The surface covered by the binder was a patch of the target built from helical, strand and loop segments, in which nonpolar side chains lay among acidic and basic ones. The target was an M67 family metallopeptidase from an Acidobacteriota bacterium, possibly a single domain of it, and the binder was a nanobody. Structures and changes in binding alike were computed by a model; none was measured.

Target sequence: MEIRRAAVELMRAHARRALPHECCGLLIGDGAVIDRAVPARNLRASPDRYLIDPADHCAALRVARAAGLEVVGAYHSHPTGTLLPSEVDCREATYPEFIYAIVAPGRGRRPEVAAYRLARDAFQEIRLRVVS

Starting nanobody sequence: QVQLVETGGGLVQAGGSLRLSCAASGNIFGIYFMGWYRQAPGKQRELVAAIYSRGDIYYADSVQGRFTISRDNAKNAVYLQMNSLTPEDTAVYFCNALQRVPDRPFGLEEYWGQGTQVTVSS

The predicted pose of the binder on its target:
């Protein structure tokens, strides 16, 4: 799966601004490419949990429709810098078709983002390729 | 298509209670989220309470401890029990839902009710 550099950079900047809390938002694309990320309010104000504001989710749906795209997933950050899903992340995922991306706020480390799809009770990693 | 129908609004004295209901009808494939927003005159619409498909519940700080959201999955309905009402709770209350669209990958659609007026007199 491909992801645009601009989307990665937006998610990382959002993750830094939200510290010490998790940030979250929506991913817009077409199933082959994550075209952009849209920030959302995290209703949980927490370093280890998130809950996407449904008004921001609805706004992302409208943005995607206007662009001829879909909301294909969600992202959140881990202030600790880990790109691995937590046990809570796995239990609280709600859509098996969704892409779940985890972003770290740190600089200079690679990979910058990891993506997962829910399979059977656990996230399975999706291979991402960053493109321009 | 889906229709959301709100009931239960009205006029109540401060300190009183009301129970709002919202039922979804039509082609129901999978509700991701149902919740209540409110809008007072001259103010922006705000999320009051929400319940997600897996049972996560959110309350705005201004209503925490006074309002309780619940759902009936068999009826595709949510309820908002509003206790200890104050004049600041006066607003139009709107039901909102997100549903899956089975013919599209990642497809979700939003639906809104018509709104029901809640008026709390002092």
């Amino acid at each position: 799966m491909e992801i645009r550099r601009a989307a990665v950079e937006l998610m990382r900047a959002h993750a830094r601004r939200a510290l010490p809390h998790e940030c979250c938002g929506l991913l817009i694309g077409d199933g082959a490419v994550i075209d952009r990320a849209v920030p959302a309010r995290n209703l949980r104000a927490s370093p280890d949990r998130y809950l996407i504001d449904p008004a921001d989710h609805c706004a992302a749906l409208r943005v995607a429709r206007a662009a001829g795209l879909e909301v294909v997933g969600a992202y959140h950050s881990h202030p600790t810098g880990t790109l691995l899903p937590s046990e809570v992340d796995c239990r609280e995922a709600t859509y098996p078709e969704f892409i779940y991306a985890i972003v770290a706020p740190g600089r200079g480390r690679r990979p910058e983002v990891a993506a997962y799809r829910l399979a059977r009770d656990a996230f399975q990693e999706i291979r991402l390729r960053v493109v321009s | 298509q889906v229709q959301l129908v709100e009931t239960g609004g009205g006029l109540v004295q401060a300190g009183g209670s009301l129970r709002l209901s919202c039922a979804a009808s039509g082609n129901i494939f999978g509700i991701y989220f149902m919740g209540w927003y409110r809008q007072a005159p001259g103010k922006q619409r705000e999320l009051v309470a929400a319940i997600y498909s897996r049972g996560d519940i959110y309350y705005a700080d201004s209503v925490q401890g006074r309002f309780t959201i619940s759902r009936d999955n068999a009826k595709n309905a949510v309820y908002l029990q509003m206790n200890s009402l104050t004049p600041e709770d006066t607003a139009v209350y709107f039901c909102n839902a997100l549903q899956r669209v089975p013919d599209r990958p990642f497809g979700l659609e939003e639906y809104w009710g018509q709104g029901t007026q809640v008026t709390v007199s002092s």

Residues were numbered sequentially along each chain shown, not by an antibody scheme. In the starting model, binder CDR2 lay near target residues Leu43, Arg44, Leu51 and the stretch Arg91 to Thr94. CDR3 reached His57, Cys58, Leu61 and Arg62 on a helix, as well as Glu70, Val72 and Glu97. CDR1 met Pro54 and Tyr95. Two binder–target salt bridges were modelled, Arg104 with Glu70 and Glu110 with Arg62. Each variant below was compared with the incumbent, the best design at that point.

### Variant 1: Tyr32Leu and Arg100Glu

Tyr32 in CDR1 and Arg100 in CDR3 both packed against target Tyr95 in the starting design. The mutations replaced an aromatic ring with an aliphatic chain and a positive charge with a negative one. According to the structural model, the pair left binding to the target essentially unaffected, and the incumbent was retained. Leu32 still packed on Tyr95, whereas Glu100 made only slight contact with it. The preserved nonpolar contact at position 32 may explain why so little changed.

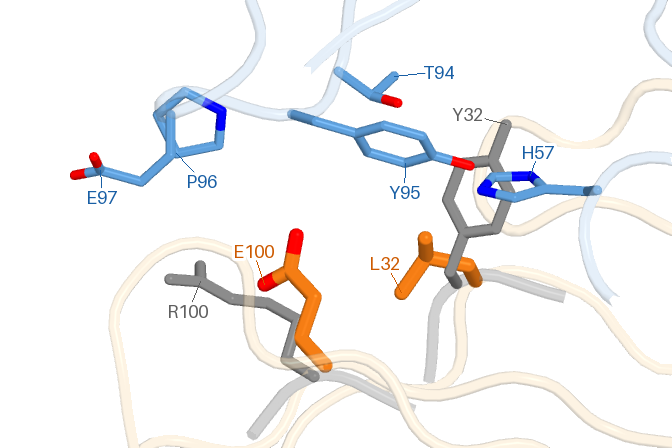
Close-up of Tyr32Leu and Arg100Glu near target His57, Thr94, Tyr95, Pro96 and Glu97, with old side chains in gray, new ones in orange and target residues in blue. Dashes in these pictures mark polar contacts in a single prediction; only those that persist from model to model count as bonds in the text.

### Variant 2: Asp56Trp and Glu110Val

Asp56 in CDR2 packed on target Leu51 but lay close to Glu92, which is also negative. Glu110 in CDR3 packed on Cys58 and formed a salt bridge with Arg62. According to the prediction, the two mutations together made the binder much worse at holding the target, so neither was carried forward. The model did not settle on a reliable placement, and the new contacts could not be read. Valine has no charge with which to pair with Arg62, a plausible part of the loss.

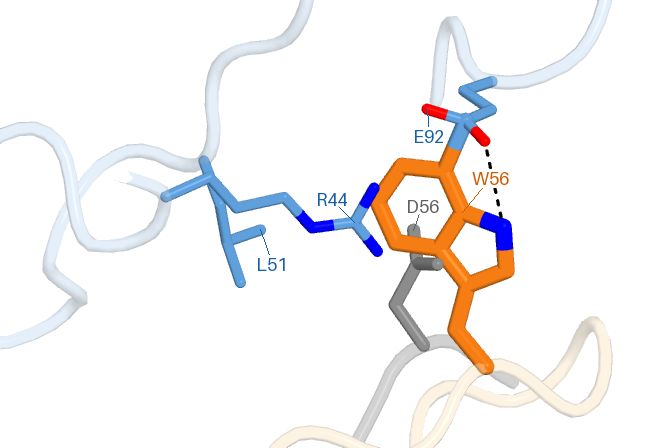
Close-up of Asp56Trp, with target Arg44, Leu51 and Glu92.

### Variant 3: Arg54Tyr and Pro105Ala

Arg54 in CDR2 hydrogen-bonded to the backbone of target Arg91 and packed on Arg91, Glu92 and Thr94. Pro105 in CDR3 made only marginal contact with Glu70. Carrying both mutations, the binder was predicted to attach to the target less firmly, and the incumbent stayed in place. Tyr54 only grazed Leu51 and Glu92, and Ala105 had no lasting contact. Phe106 gained packing on Val71, but Tyr52 lost its hydrogen bond to the backbone of Ile52. Tyrosine lacks the positive charge that arginine offered near Glu92, which may have contributed.

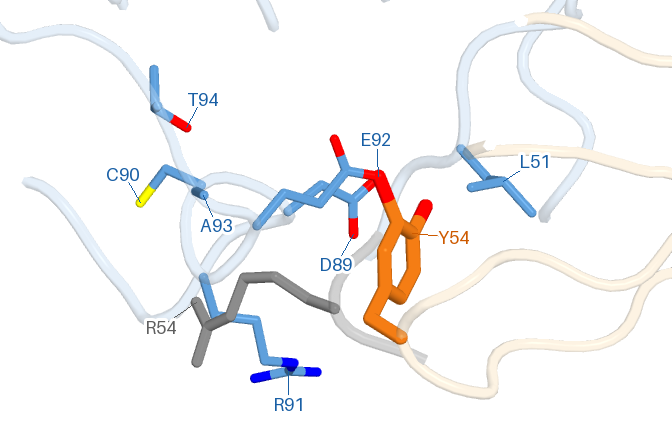
Close-up of Arg54Tyr, with target Leu51, Asp89, Cys90, Arg91, Glu92, Ala93 and Thr94.

### Variant 4: Phe33Tyr and Leu108Ala

Phe33 in CDR1 packed on target Pro54, and Leu108 in CDR3 packed on His57, Leu61 and Tyr95. The mutations added a hydroxyl at the first site and removed most of the side chain at the second. Benchmarked against the incumbent, this variant was predicted to rank higher for binding; both mutations were carried forward. Tyr33 kept Pro54 and added a hydrogen bond to its backbone, while Ala108 kept only Leu61. Elsewhere, Tyr32 packed on Phe98, Tyr52 packed on Pro54 and Ser53 hydrogen-bonded to Tyr95, although Arg54 lost its packing on Glu92. The smaller residue at 108 may have eased crowding, but the two contributions were not separated.

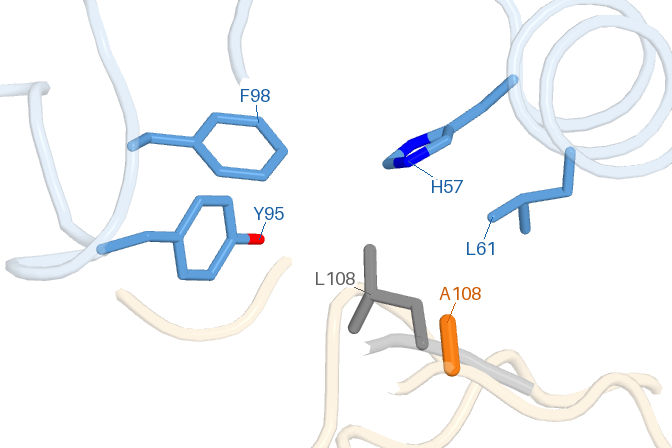
Close-up of Leu108Ala, with target His57, Leu61, Tyr95 and Phe98.

### Variant 5: Tyr32Leu, Asp56Ser and Pro105Asp

In the new incumbent, Tyr32 packed on target His57, Tyr95 and Phe98, and its backbone hydrogen-bonded to Tyr95. Asp56 still packed on Leu51 close to Glu92, and Pro105 touched Glu70 lightly. For this triple substitution, the predicted standing against the incumbent was far lower, and it was dropped. Leu32 retained only Tyr95, Ser56 retained Leu51, and Asp105 came lightly against Glu97. A new salt bridge between Glu109 and Arg65 did not compensate for the losses, which included the Ser53 bond to Tyr95 and Leu98 packing on Cys58 and Leu61. Placing one acid beside another, Asp105 near Glu97, may have been unhelpful.

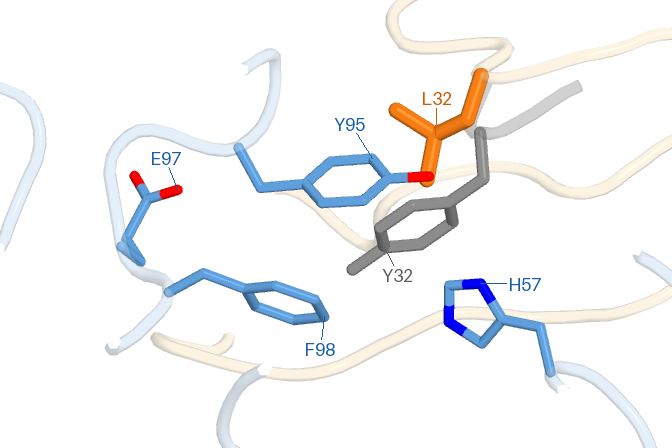
Close-up of Tyr32Leu, with target His57, Tyr95, Glu97 and Phe98.

### Variant 6: Arg54Asn and Glu110Met

Arg54 now packed on target Thr94, and Glu110 still packed on Cys58 and paired with Arg62. Both mutations removed a charge. According to the structural model, the combination strongly decreased binding to the target, and the incumbent stood. Asn54 formed a hydrogen bond to the backbone of Glu92. Met110 kept Cys58 but could not form a salt bridge with Arg62, a likely contributor to the loss. Glu109 paired with Arg65 instead, while Tyr32, Leu98 and Arg100 lost packing on His57, Cys58 and Tyr95, respectively.

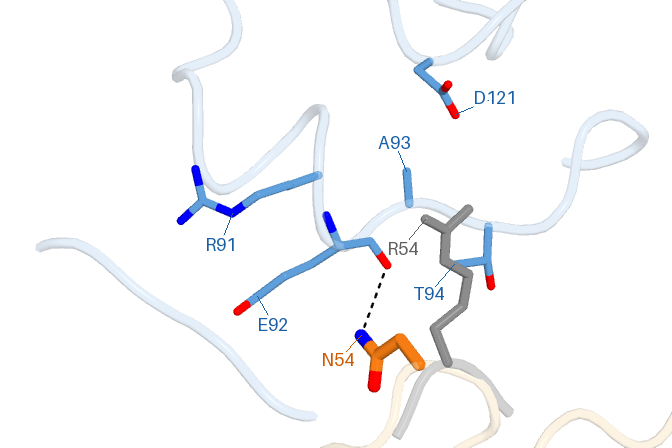
Close-up of Arg54Asn, with target Arg91, Glu92, Ala93, Thr94 and Asp121.

### Variant 7: Tyr52Phe and Leu98Ile

Tyr52 in CDR2 packed on target Leu51 and Pro54 and hydrogen-bonded to the backbone of Ile52. Leu98 in CDR3 packed on His57, Cys58 and Leu61. According to the prediction, the pair made the binder better at holding the target, and both mutations entered the incumbent. Phe52 kept its two nonpolar partners without the hydrogen bond; Ile98 exchanged Leu61 for Pro54. Tyr32 gained a hydrogen bond to Glu97, and Tyr37 gained one to Asp53 along with packing on Ala55. Tyr33 lost its bond to the Pro54 backbone, and Tyr32 lost His57 and Phe98. A wholly nonpolar ring may suit Leu51 and Pro54, though the effects of the two mutations remained entangled.

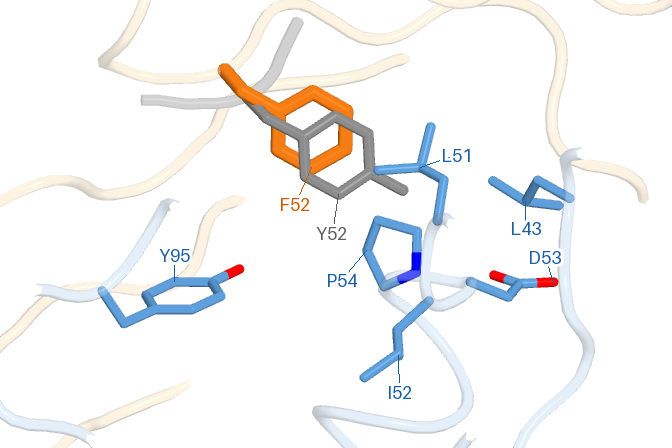
Close-up of Tyr52Phe, with target Leu43, Leu51, Ile52, Asp53, Pro54 and Tyr95.

### Variant 8: Phe52Arg and Ile57Ser

Phe52 packed on target Leu51 and Pro54, while Ile57, also in CDR2, only skimmed Arg44. Carrying both mutations, the binder was expected to attach less firmly, and they were not kept. Arg52 formed a salt bridge with Glu92 and still packed on Leu51, but it lost Pro54 and sat near Arg44, another positive charge. The backbone of Ser57 hydrogen-bonded to Arg44, and Tyr58 bonded to Arg41. Arg54 lost its bond to the Ala93 backbone, and Ala108 lost Leu61. The like charges of Arg52 and Arg44 may have offset the new salt bridge.

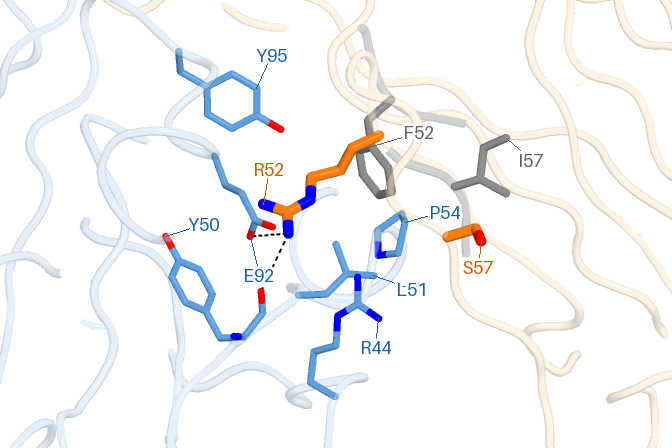
Close-up of Phe52Arg and Ile57Ser, with target Arg44, Tyr50, Leu51, Pro54, Glu92 and Tyr95.

### Variant 9: Tyr58Phe and Glu110Met

Tyr58 in CDR2 packed on target Leu43. Glu110 packed on Cys58 and Arg62 and held its salt bridge with the latter. The first mutation removed only a hydroxyl; the second removed a charge. Benchmarked against the incumbent, the variant was predicted to rank far lower for binding, and it was set aside. No trustworthy arrangement emerged from the model, so the contacts of Phe58 and Met110 remained unknown. Loss of the charge facing Arg62 was a reasonable suspect.

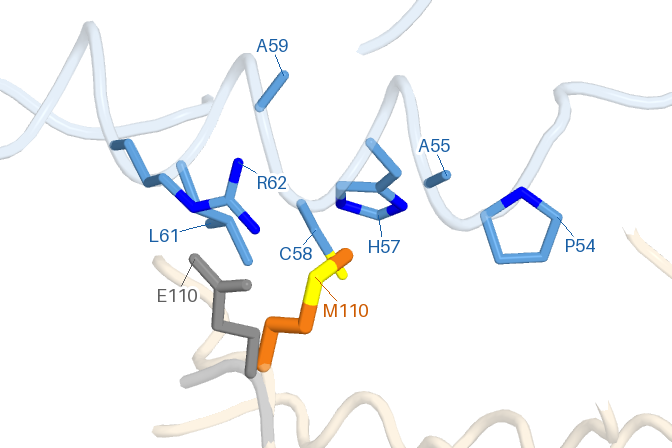
Close-up of Glu110Met, laid onto the earlier design's pose, with target Pro54, Ala55, His57, Cys58, Ala59, Leu61 and Arg62.

### Variant 10: Asp56Asn, Ile57Lys and Arg100His

Asp56 and Ile57 touched target Glu92 and Arg44 only lightly, whereas Arg100 packed on Glu97 and formed a salt bridge with it. In predicted standing, this triple substitution outperformed the incumbent, and all three mutations were carried forward. Asn56 and Lys57 kept their light contacts, and His100 still packed on Glu97 without the salt bridge. Leu47 regained packing on Pro54, and Arg54 formed a salt bridge with Asp121. In exchange, Tyr32 lost its bond to Glu97, Phe52 its packing on Pro54 and Arg54 its bond to the Arg91 backbone. Removing a negative charge near Glu92 may have helped, but no single mutation could be credited.

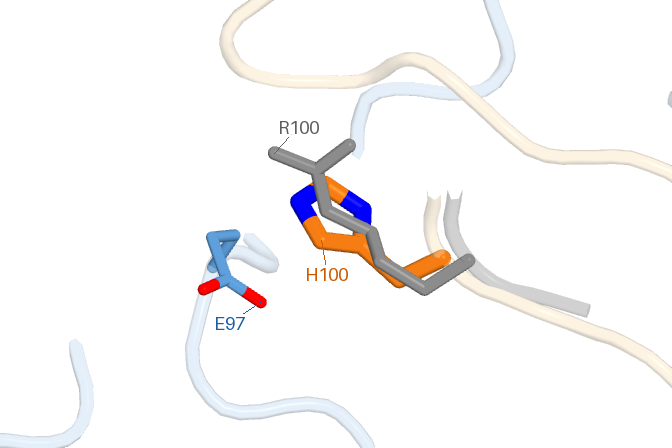
Close-up of Arg100His, with target Glu97.

### Variant 11: Phe52His and Arg104Ser

Phe52 now packed on target Leu51 and Thr94. Arg104 in CDR3 packed on Glu70 and formed a salt bridge with it. According to the structural model, the two mutations greatly decreased binding to the target, and the incumbent was unchanged. The predicted pose was too uncertain for contacts to be assigned to His52 or Ser104. Serine is neutral and cannot replace the charge pairing with Glu70, which may account for part of the drop.

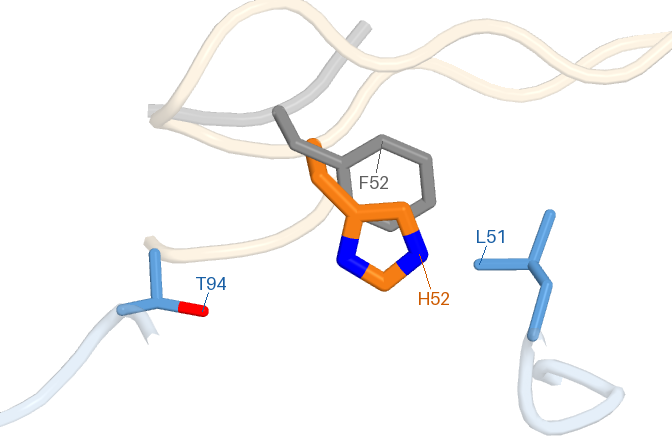
Close-up of Phe52His, with target Leu51 and Thr94.

### Variant 12: Tyr32Asp, Arg104Asn and Glu110Val

Tyr32 packed on target Tyr95 and Pro96, Arg104 paired with Glu70, and Glu110 paired with Arg62 while packing on Cys58. According to the prediction, the triple substitution made the binder far worse at holding the target, and none of it was kept. Again the complex could not be modelled with confidence. The mutations removed both charged partners together, a likely reason for the loss, although their separate shares were unknown.

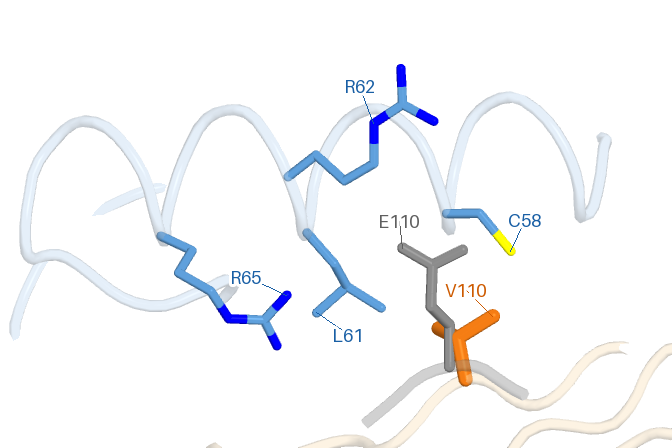
Close-up of Glu110Val, with target Cys58, Leu61, Arg62 and Arg65.

### Variant 13: Phe52Leu, Ile98Leu and Glu109Asn

Phe52 packed on target Leu51 and Thr94, Ile98 packed on His57 and Cys58, and Glu109 in CDR3 lightly touched Leu61 and Arg65. With these three mutations, the binder was predicted to attach much less firmly, and the incumbent held. The model offered no dependable view of the new side chains. Leucine at 52 is nonpolar but not aromatic, so the lost ring may have mattered; the combination left this unproven.

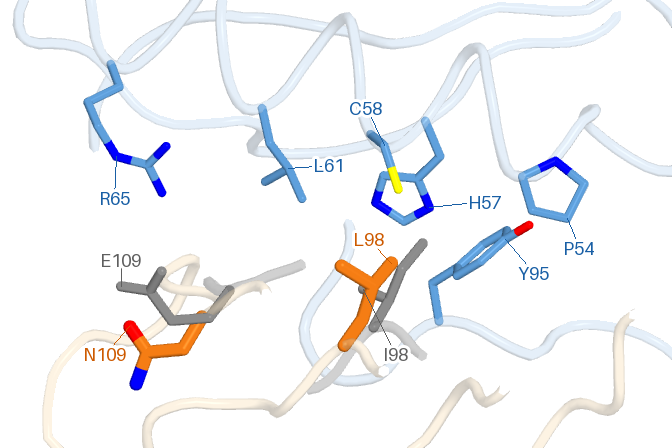
Close-up of Ile98Leu and Glu109Asn, with target Pro54, His57, Cys58, Leu61, Arg65 and Tyr95.

### Variant 14: Arg54Trp, Tyr58Phe and Ile98Gln

Arg54 hydrogen-bonded to the backbone of target Ala93 and formed a salt bridge with Asp121. Tyr58 packed on Leu43 and Leu51, and Ile98 on His57 and Cys58. Benchmarked against the incumbent, the variant was predicted to rank far lower for binding, and it was discarded. Its placement on the target was unresolved, leaving no new contacts to compare. Tryptophan cannot pair with Asp121 as arginine did, one possible cause among three simultaneous changes.

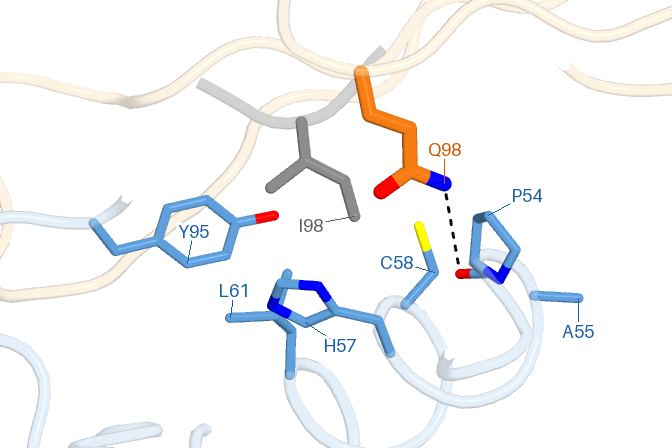
Close-up of Ile98Gln, with target Pro54, Ala55, His57, Cys58, Leu61 and Tyr95.

### Variant 15: Arg54Leu and Asn56Glu

Arg54 again contributed its bond to the Ala93 backbone and its salt bridge with target Asp121, while Asn56 touched Glu92 only lightly. This substitution pair was predicted to underperform the incumbent, which remained in place. Leu54 packed on Glu92 and Thr94. Glu56 formed a salt bridge with Arg44 and packed on Leu51, but lay near the like-charged Glu92. Phe52 gained Pro54 and Tyr58 a bond to Arg41, whereas Tyr32 lost Pro96, Tyr37 its bond to Asp53 and Tyr58 its packing on Leu51. Losing the positive charge opposite Asp121 may have outweighed the new pairing.

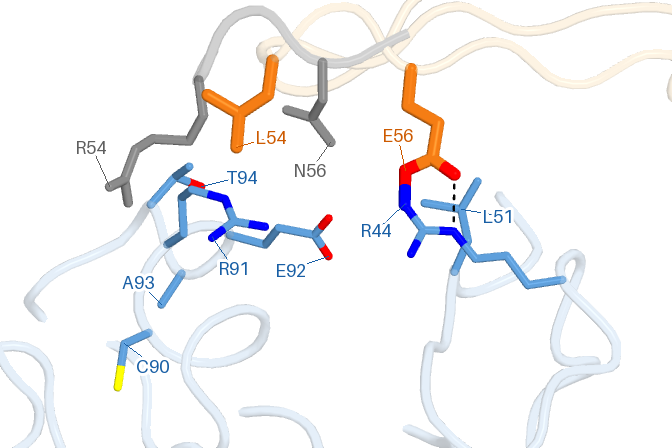
Close-up of Arg54Leu and Asn56Glu, with target Arg44, Leu51, Cys90, Arg91, Glu92, Ala93 and Thr94.

### Variant 16: Ile98Leu and Gly107Ile

Ile98 packed on target His57 and Cys58, and Gly107 in CDR3 made slight contact with Glu70. According to the structural model, the pair sharply decreased binding to the target, and neither mutation was adopted. Leu98 kept the same two partners, and Ile107 packed on Glu70. Phe52 gained Pro54, but Tyr32 lost Pro96, Tyr37 its bond to Asp53 and Arg54 its salt bridge with Asp121. The local contacts did not explain so large a drop; the much greater bulk of isoleucine over glycine was one possibility.

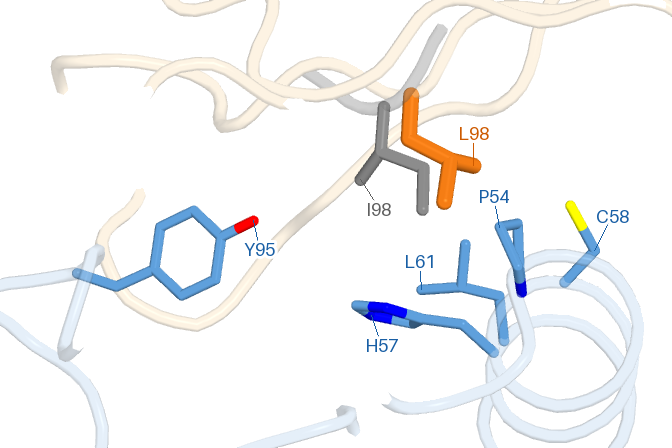
Close-up of Ile98Leu, with target Pro54, His57, Cys58, Leu61 and Tyr95.

### Variant 17: Ser53Gly, Tyr58Arg and Ala108Ser

Ser53 in CDR2 hydrogen-bonded to the backbone of target Thr94, Tyr58 packed on Leu43 and Leu51, and Ala108 packed on Leu61. According to the prediction, the three mutations made the binder far worse at holding the target, and the incumbent survived. The whole pose shifted. Gly53 had no steady contact, Arg58 kept Leu43 and formed a salt bridge with Asp53, and Ser108 exchanged Leu61 for Val71 and a hydrogen bond to His57. Tyr37 lost its bond to Asp53, and Arg54 bonded to the Arg91 backbone instead of that of Ala93. Glycine has no side chain to replace serine's hydrogen bond, which may have contributed.

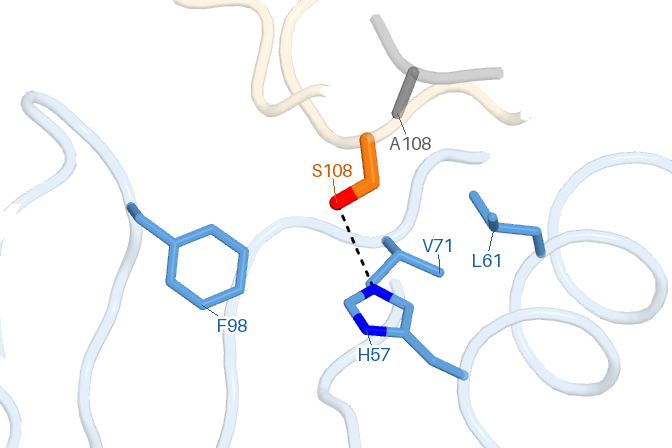
Close-up of Ala108Ser, with target His57, Leu61, Val71 and Phe98.

### Variant 18: Phe106Tyr and Glu110Arg

Phe106 in CDR3 packed on target Gly31, Glu70, Val72 and Glu97, and Glu110 held Cys58 and Arg62. The mutations added a hydroxyl to the first and reversed the charge of the second. Carrying both, the binder was predicted to attach far less firmly, and they were rejected. The modelled pose was not reliable enough to show where either new side chain went. Arginine at 110 would bring a positive charge towards Arg62, a probable source of repulsion.

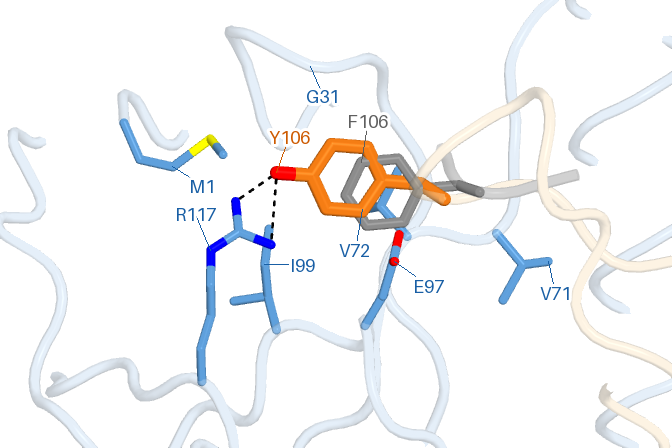
Close-up of Phe106Tyr, with target Met1, Gly31, Val71, Val72, Glu97, Ile99 and Arg117.

### The final design

The best design was therefore the one reached at variant 10, carrying Phe33Tyr, Tyr52Phe, Asp56Asn, Ile57Lys, Leu98Ile, Arg100His and Leu108Ala. It was predicted to bind far better than the starting nanobody, with a confidently modelled interface.

Final nanobody sequence: QVQLVETGGGLVQAGGSLRLSCAASGNIFGIYYMGWYRQAPGKQRELVAAIFSRGNKYYADSVQGRFTISRDNAKNAVYLQMNSLTPEDTAVYFCNAIQHVPDRPFGAEEYWGQGTQVTVSS

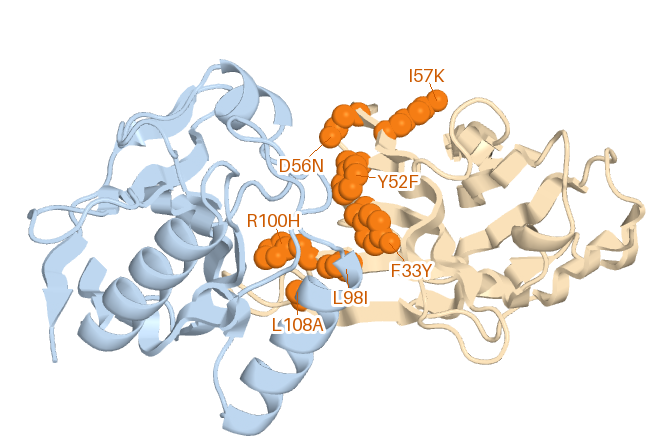
The whole final complex, with the target in pale blue, the binder in pale orange and the side chains that differ from the start shown as orange spheres.

### What this target wants from a binder

The predictions favored a charged frame around a nonpolar centre. The most consistent signal was at binder position 110: valine, methionine and arginine all accompanied large predicted losses, across five variants with different companion mutations. An acid there, facing target Arg62, should be kept. Arg104, opposite Glu70, appeared similarly valuable, since both neutral replacements fell far behind, though never alone. At position 54, tyrosine, asparagine, tryptophan and leucine all accompanied losses, which favored an arginine able to reach Asp121 and the backbone near Ala93.

Between these charges, the predictions favored nonpolar side chains of fitted size. Phenylalanine at 52, against Leu51, was preferred over arginine, histidine and leucine in the combinations tried. Isoleucine at 98 suited His57 and Cys58, and a small alanine at 108 suited Leu61. Tyr58 and Phe106 were best left alone, although their mutations were never tested singly. Tyr32 was less clear, as leucine was tolerated in one pairing and not in another.

At the margins, asparagine at 56, lysine at 57 and histidine at 100 arrived together, so their individual worth is unknown. What the predictions advised against was removing the charges that face Arg62, Glu70 and Asp121, or adding bulk at Gly107, with the caution that the latter was seen only once and in company.